# Editing a nanobody against a Cytophagales DUF1330 protein

The starting design was a 119-residue nanobody set against a helical face and neighbouring strands of a DUF1330 domain-containing protein from Cytophagales. All structures and binding outcomes here came from computational prediction, not experiment.

Target sequence: MPPTQVYYTLLVYIREGQESIYQDYENKVLPLLPKYKGKLELRLKNSITSPNHPDEIHVVSFPTIADFEAYRNDPKRLSLARLFEASVAKAVLIQGIKVDSESSG

Starting nanobody: QVQLVESGGGLVQAGGSLRLSCAASGSIFSKNEMGWYRQAPGKQRELVAAITPDGGLKYADSVKGRFTISRDNAKNTVYLQMNSLKPGDTAVYYCNLLIDEGLFFDSYWGQGTQVTVSS

Co-folded model of the target and the binder:
Amino acid sequence: MPPTQVYYTLLVYIREGQESIYQDYENKVLPLLPKYKGKLELRLKNSITSPNHPDEIHVVSFPTIADFEAYRNDPKRLSLARLFEASVAKAVLIQGIKVDSESSG
Amino acid sequence: QVQLVESGGGLVQAGGSLRLSCAASGSIFSKNEMGWYRQAPGKQRELVAAITPDGGLKYADSVKGRFTISRDNAKNTVYLQMNSLKPGDTAVYYCNLLIDEGLFFDSYWGQGTQVTVSS
């Protein structure tokens, strides 16, 4: 029976002109993930500008929801809230589990 | 449901003082960063001061030494003590709450309170 990790997909809409602040935020927050057994599974940047599409898509995993909650409460991460507010106009977070494309039956 | 209610604005002479208050609803106040922004006519809204959940303080250079942000977690209230006020401090002052959503922060705003500093 394979272990089931929890996955978080984040859709990020960056404020016009604020890419450098957003990258500063991510450079500081993403290194915190391994401390809580978190992993950045995928980070995509939109290669085609569209007003209706996110600028970046992140998929992050944790072994358990408790690990995610520990990351959430990290004091360094919390101290970066103003960089996020200054750089991100909108975000959408989706919690899920990974679904295998192969059947074991 | 988050509600932020500012009070304490008004008309004051240059050199005077005002104390702004922002009461937040709910028990999430102590776990989240709070801040004060201001917006003068024809200008962009700017951060004035912020206080983190662990008590870290941030100030705009233009108000450092004159303004003090503080919080009272028992009253779910954040304060901005404004001393040595100048006409350039005239603006609508907004309370801001950043609610942590794990991988992102949601921003909530009060309706604002007018501060007018006359010469």

Residues are numbered sequentially along each chain, not by an antibody scheme. The nanobody's CDR3 supplied most of the interface. Its L103, F104 and F105 covered a hydrophobic patch that included the target's L10, F68, Y71, F84 and L93, while its D100 formed salt bridges with target R72 and R77. Binder residues E33, Y37, N96 and L98 gathered around the target's R82.

Edits always name binder residues. Each design was compared with the template, the best design up to that point.

## L98V

With L98V, the design was predicted to fall far behind the template. CDR3's L98 had rested against A81, R82 and E85 on a target helix, and with valine the complex could not be modelled reliably. The shorter, β-branched side chain may not have reached across that surface.

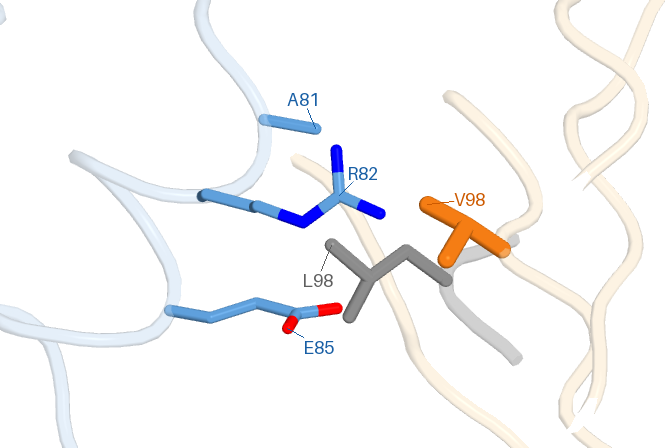
L98V beside target A81, R82 and E85, with the old side chain gray, the new one orange and target residues blue, as in all close-ups. Throughout, dashed lines are the polar contacts of just the one model drawn; the text counts only contacts that most of the models share.

## F105W

Relative to the template, F105W was predicted to bind better. The CDR3 phenylalanine had touched target R77, L78, A81 and F84. Tryptophan gave up L78 but reached Y25, suggesting that this hydrophobic site had room for a larger ring. Although binder D100 no longer lay snugly against target R72, the design became the template.

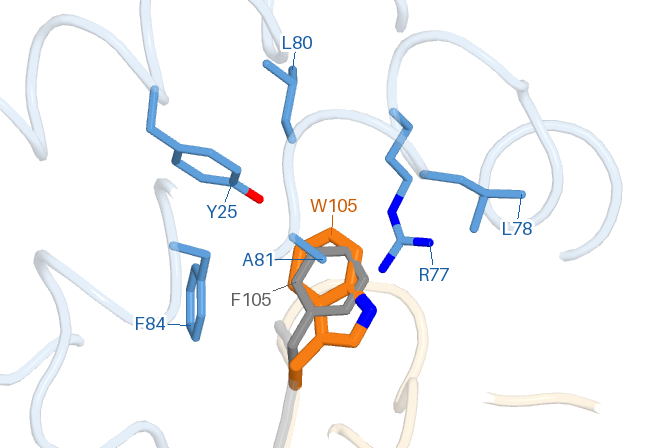
F105W among target Y25, R77, L78, L80, A81 and F84.

## G102T + S107H

Once G102T + S107H was made, the modelled interaction was severely undermined. In CDR3, the G102 backbone had hydrogen-bonded to target R77, while S107 only grazed target E85. No dependable pose emerged. Threonine may have strained a turn that needed glycine, but the two edits could not be separated.

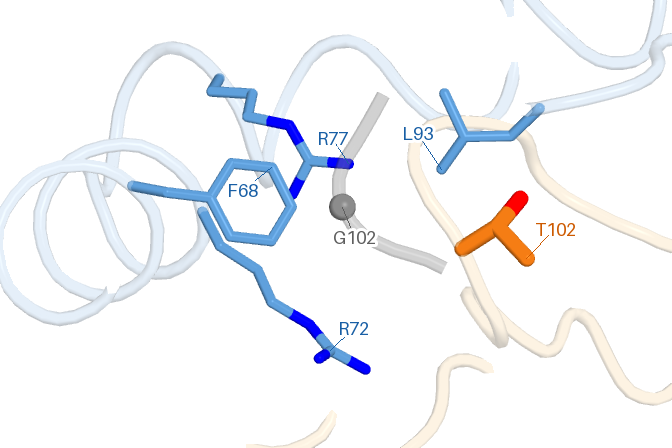
G102T near target F68, R72, R77 and L93, laid onto the earlier design's pose.

## G102N

Introducing G102N sharply lowered predicted affinity and left the nanobody's placement uncertain. Asparagine often substitutes for glycine in turns, so this result suggested that the backbone's approach to target R77 left little room for a side chain.

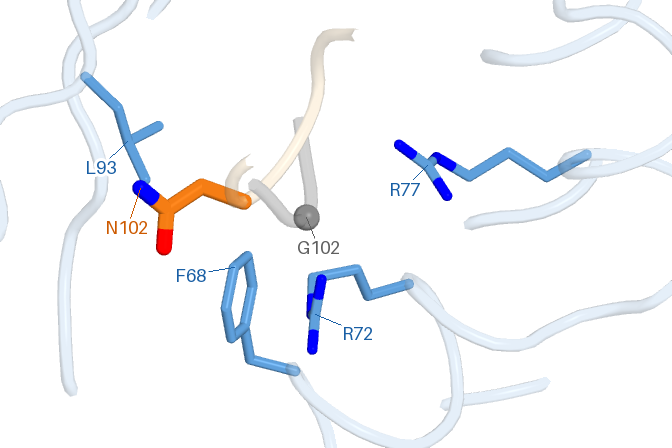
G102N beside target F68, R72, R77 and L93.

## E33Q + K58P

When the binder took on E33Q + K58P, its predicted engagement was badly impaired, with no trustworthy pose. Glutamine removed the charge behind CDR1's salt bridge to target R82. Proline removed the CDR2 lysine that had hydrogen-bonded to the backbone of target S79. Either loss could have been responsible.

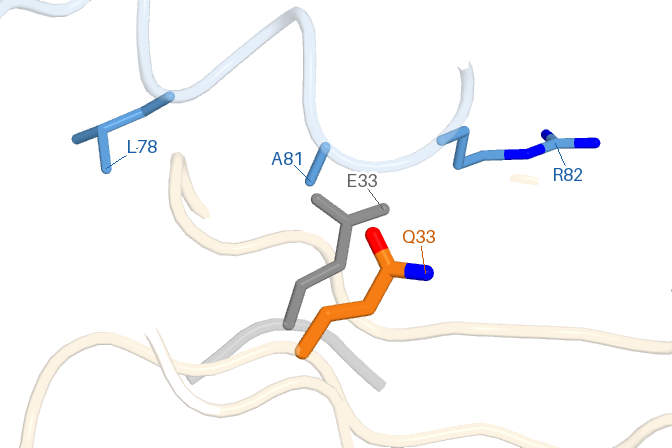
E33Q near target L78, A81 and R82.

## D100Y + S107H

With D100Y + S107H, binding was expected to be much poorer. Tyrosine replaced a compact carboxylate, paired with target R72 and R77, with a bulky neutral ring. That was a plausible cause, but the complex was too uncertain to inspect, and S107H was never tried alone.

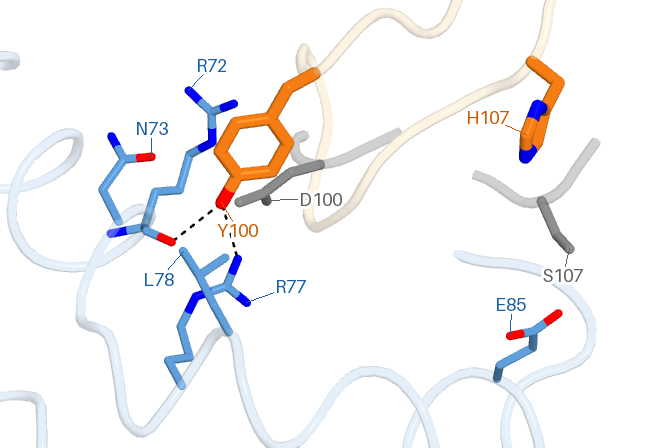
D100Y + S107H with target R72, N73, R77, L78 and E85.

## L103E

The template was predicted to outperform L103E by a wide margin. The leucine had nestled among target Y8, L10, F68, Y71 and L93, and glutamate yielded no credible binding arrangement. Burying a charge in such a nonpolar pocket probably cost too much.

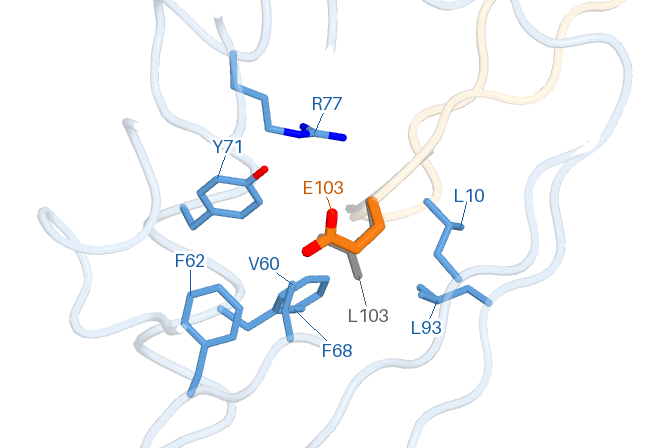
L103E among target L10, V60, F62, F68, Y71, R77 and L93.

## G35R + L98F

Relative to the template, G35R + L98F was predicted to bind far worse. CDR1's G35 had just brushed target R82, so arginine brought bulk and like charge toward it. Phenylalanine added more bulk where leucine had met target A81, R82 and E85. Without a reliable pose, crowding remained an inference.

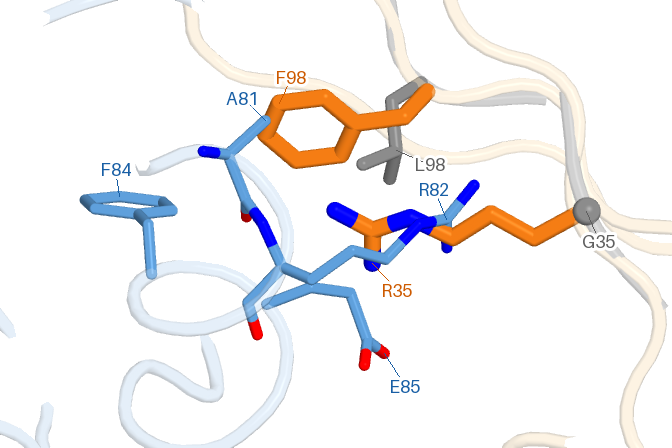
G35R + L98F near target A81, R82, F84 and E85, laid onto the earlier design's pose.

## L98I + F104I

Once L98I + F104I was made, the predicted interaction was greatly weakened and the pose was unresolved. Both positions stayed hydrophobic but became β-branched, and position 104 lost the ring that had covered target L10, F84, A91 and L93. Shape probably mattered, though neither edit could be singled out.

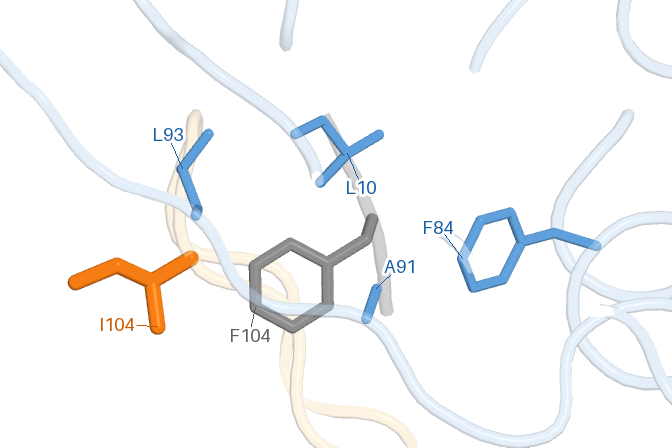
F104I near target L10, F84, A91 and L93, laid onto the earlier design's pose.

## L98F

Introducing L98F alone cut predicted affinity steeply, again without a convincing complex. Since valine had also fared badly, the surface at target A81, R82 and E85 appeared to suit leucine's particular size and branching.

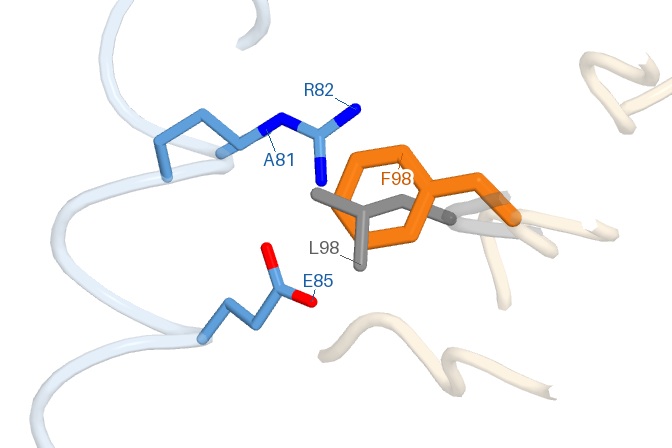
L98F against target A81, R82 and E85.

## D54S + D100N

When the binder took on D54S + D100N, its predicted engagement was enhanced. CDR2 position 54 made no persistent target contact before or after. At position 100, asparagine traded the salt bridges for hydrogen bonds to target N73, R77 and the R72 backbone, while keeping its own backbone bond to R72. An amide can donate as well as accept hydrogen bonds, which may have suited this site.

The binder's G102 and L103 backbones gained bonds to target R72 and R77, respectively. Its W105 picked up target L78, while L103 lost Y8. The contacts pointed toward D100N, but no design isolated it. Both edits entered the template.

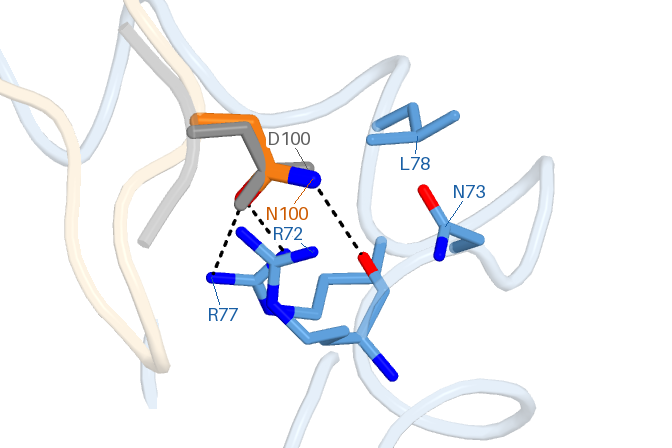
D100N with target R72, N73, R77 and L78.

## M34P + T52D

With M34P + T52D, binding was expected to be better. CDR1 position 34 only skimmed target R82 as either residue. In CDR2, D52 settled against target S79, whereas threonine had made no lasting contact. Binder P53 also met target L78, K58 leaned against R82, and the E33 backbone hydrogen-bonded to R82. Both loops seemed to sit more closely, and the pair was carried forward with the credit undivided.

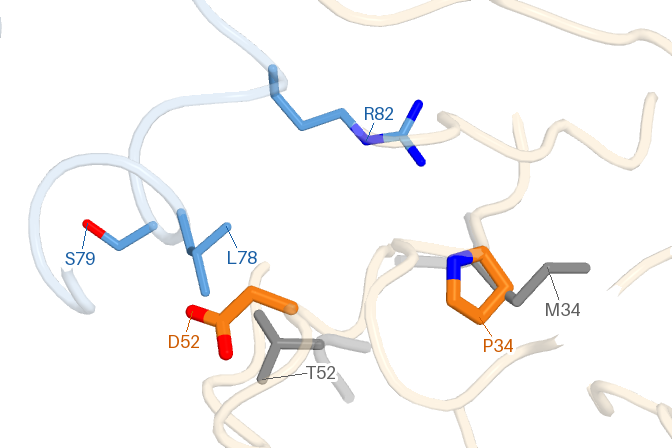
M34P + T52D near target L78, S79 and R82.

## E33D

With E33D, the design was predicted to outperform the template, and replaced it. Aspartate retained both the salt bridge and the backbone hydrogen bond to target R82, but now nestled against A81 instead of R82. The shorter acid apparently delivered the same charge with a better fit.

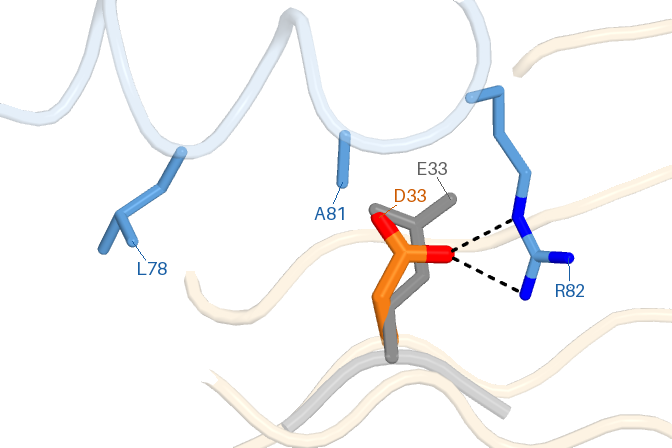
E33D beside target L78, A81 and R82.

## D52S

Relative to the template, D52S was predicted to bind worse. Serine lost the contact with target S79 and only brushed L78. CDR3 also gave up hydrogen bonds to target R72, N73 and R77, despite closer packing against Y8, V60 and R72. The aspartate may therefore have helped position the wider interface.

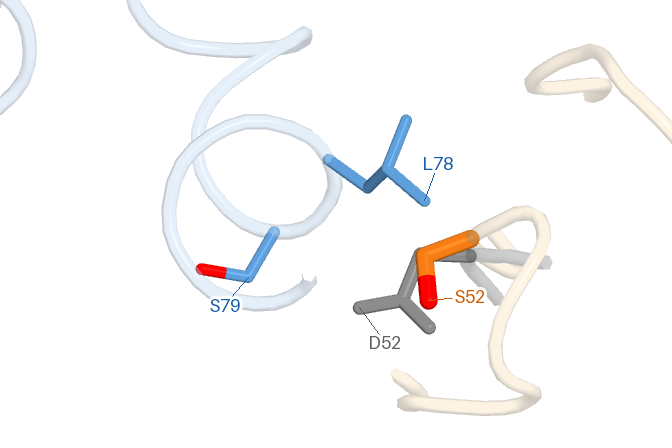
D52S near target L78 and S79.

## D52Q

Once D52Q was made, the modelled interaction was heavily undermined. Glutamine found no stable partner on the target. Binder D33 lost target A81, A50 lost R82, and K58 lost its bond to the S79 backbone, while CDR3 gained the same packing as with serine. Aspartate's length, charge or both appeared to matter here.

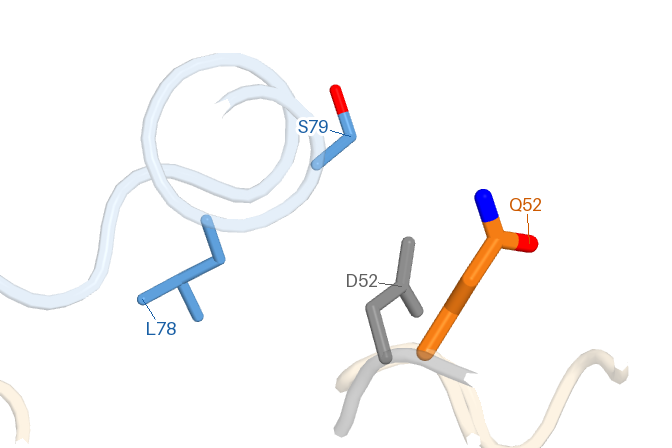
D52Q near target L78 and S79.

## K58P + L98I

Introducing K58P + L98I greatly lowered predicted affinity. Proline lost lysine's hydrogen bond to the target S79 backbone and its contact with R82. Isoleucine still touched target A81, R82 and E85, although binder L103 slipped from L10 and F68 and D33 shifted from A81 to R82. The direct losses implicated proline but did not clear isoleucine.

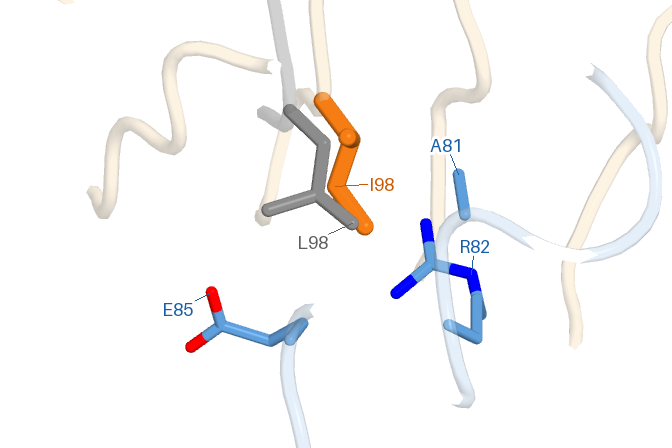
L98I against target A81, R82 and E85.

## L98V

When this template took on L98V, its predicted engagement was severely impaired. This time the pose could be read: valine kept target E85 but no longer reached A81 or R82. Binder L47 and K58 also lost R82, and N100 lost its bond to N73. Gains elsewhere, including a hydrogen bond from W105 to target Y25, evidently did not compensate.

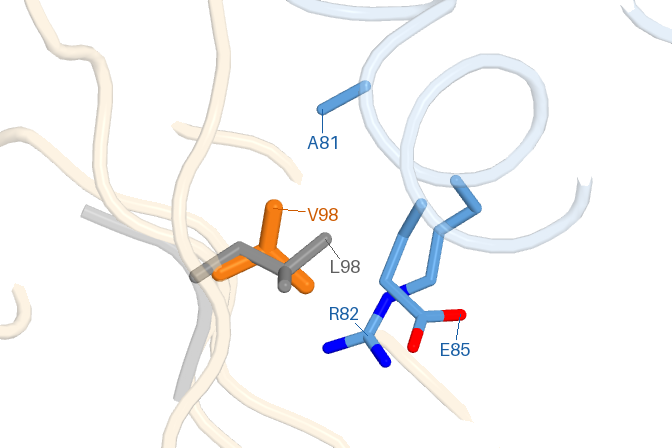
L98V beside target A81, R82 and E85.

## G35S + N100D

With G35S + N100D, binding was expected to be far poorer. Serine hydrogen-bonded to target R82, but binder D33 lost its salt bridge to that arginine and Y37 lost its hydrogen bond. D100 restored the salt bridges to target R72 and R77 while giving up bonds to N73 and the R72 backbone. Earlier templates had tolerated aspartate, so disruption around R82 may explain the size of the drop, though the edits were not separated.

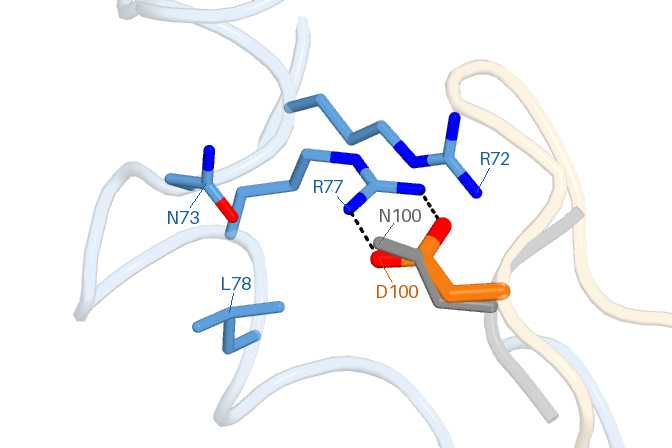
N100D with target R72, N73, R77 and L78.

## L98F

The template was predicted to remain a far better binder than its L98F variant. Phenylalanine kept target R82 and E85 but lost A81, while binder K58 lost R82 and L103 lost L10. The ring seemed to unsettle its neighbours, again suggesting that this site selected for shape.

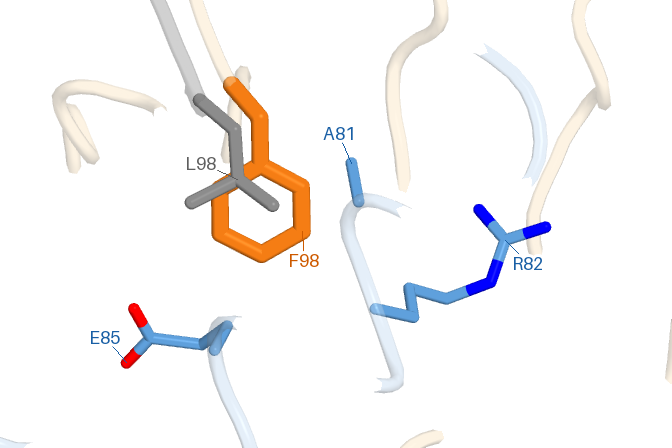
L98F beside target A81, R82 and E85.

## The final design and what the target wants

The best design carried E33D + M34P + T52D + D54S + D100N + F105W. It was predicted to bind far better than the start, with a confidently modelled interface.

Final nanobody: QVQLVESGGGLVQAGGSLRLSCAASGSIFSKNDPGWYRQAPGKQRELVAAIDPSGGLKYADSVKGRFTISRDNAKNTVYLQMNSLKPGDTAVYYCNLLINEGLFWDSYWGQGTQVTVSS

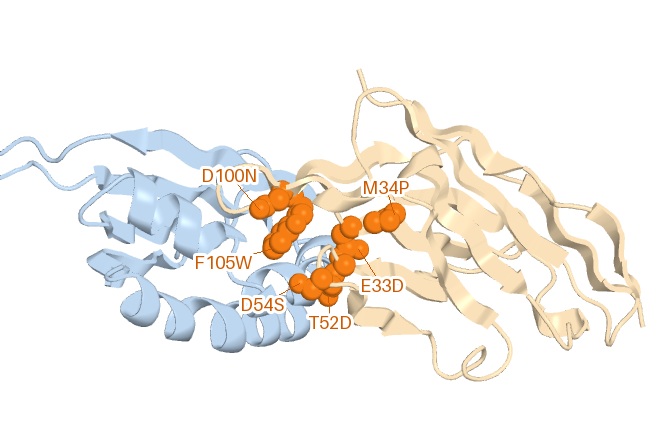
The final complex, with the target pale blue, the binder pale orange and side chains that differ from the start as orange spheres.

The predictions favored a hydrophobic CDR3 tip: L103 among target L10, F68, Y71 and L93, F104 over F84, A91 and L93, and a large aromatic at 105 reaching Y25. Just before that tip, they favored glycine at 102 and a compact polar residue at 100, probably asparagine, bonding to target R72, N73 and R77.

Target R82 was the other anchor. The preferred arrangement offered it a short acid at binder position 33, hydrogen bonds from Y37 and N96, and leucine at 98 spanning target A81, R82 and E85. In CDR2, D52 and K58 held target S79.

The clearest things to avoid were a charge at 103, a side chain at 102, valine or phenylalanine at 98, and serine or glutamine at 52. Side chains at 35, proline at 58, glutamine at 33, tyrosine at 100, isoleucine at 98 or 104, and histidine at 107 also appeared in designs with poor predicted binding, but only in pairs, so the case against each was less certain.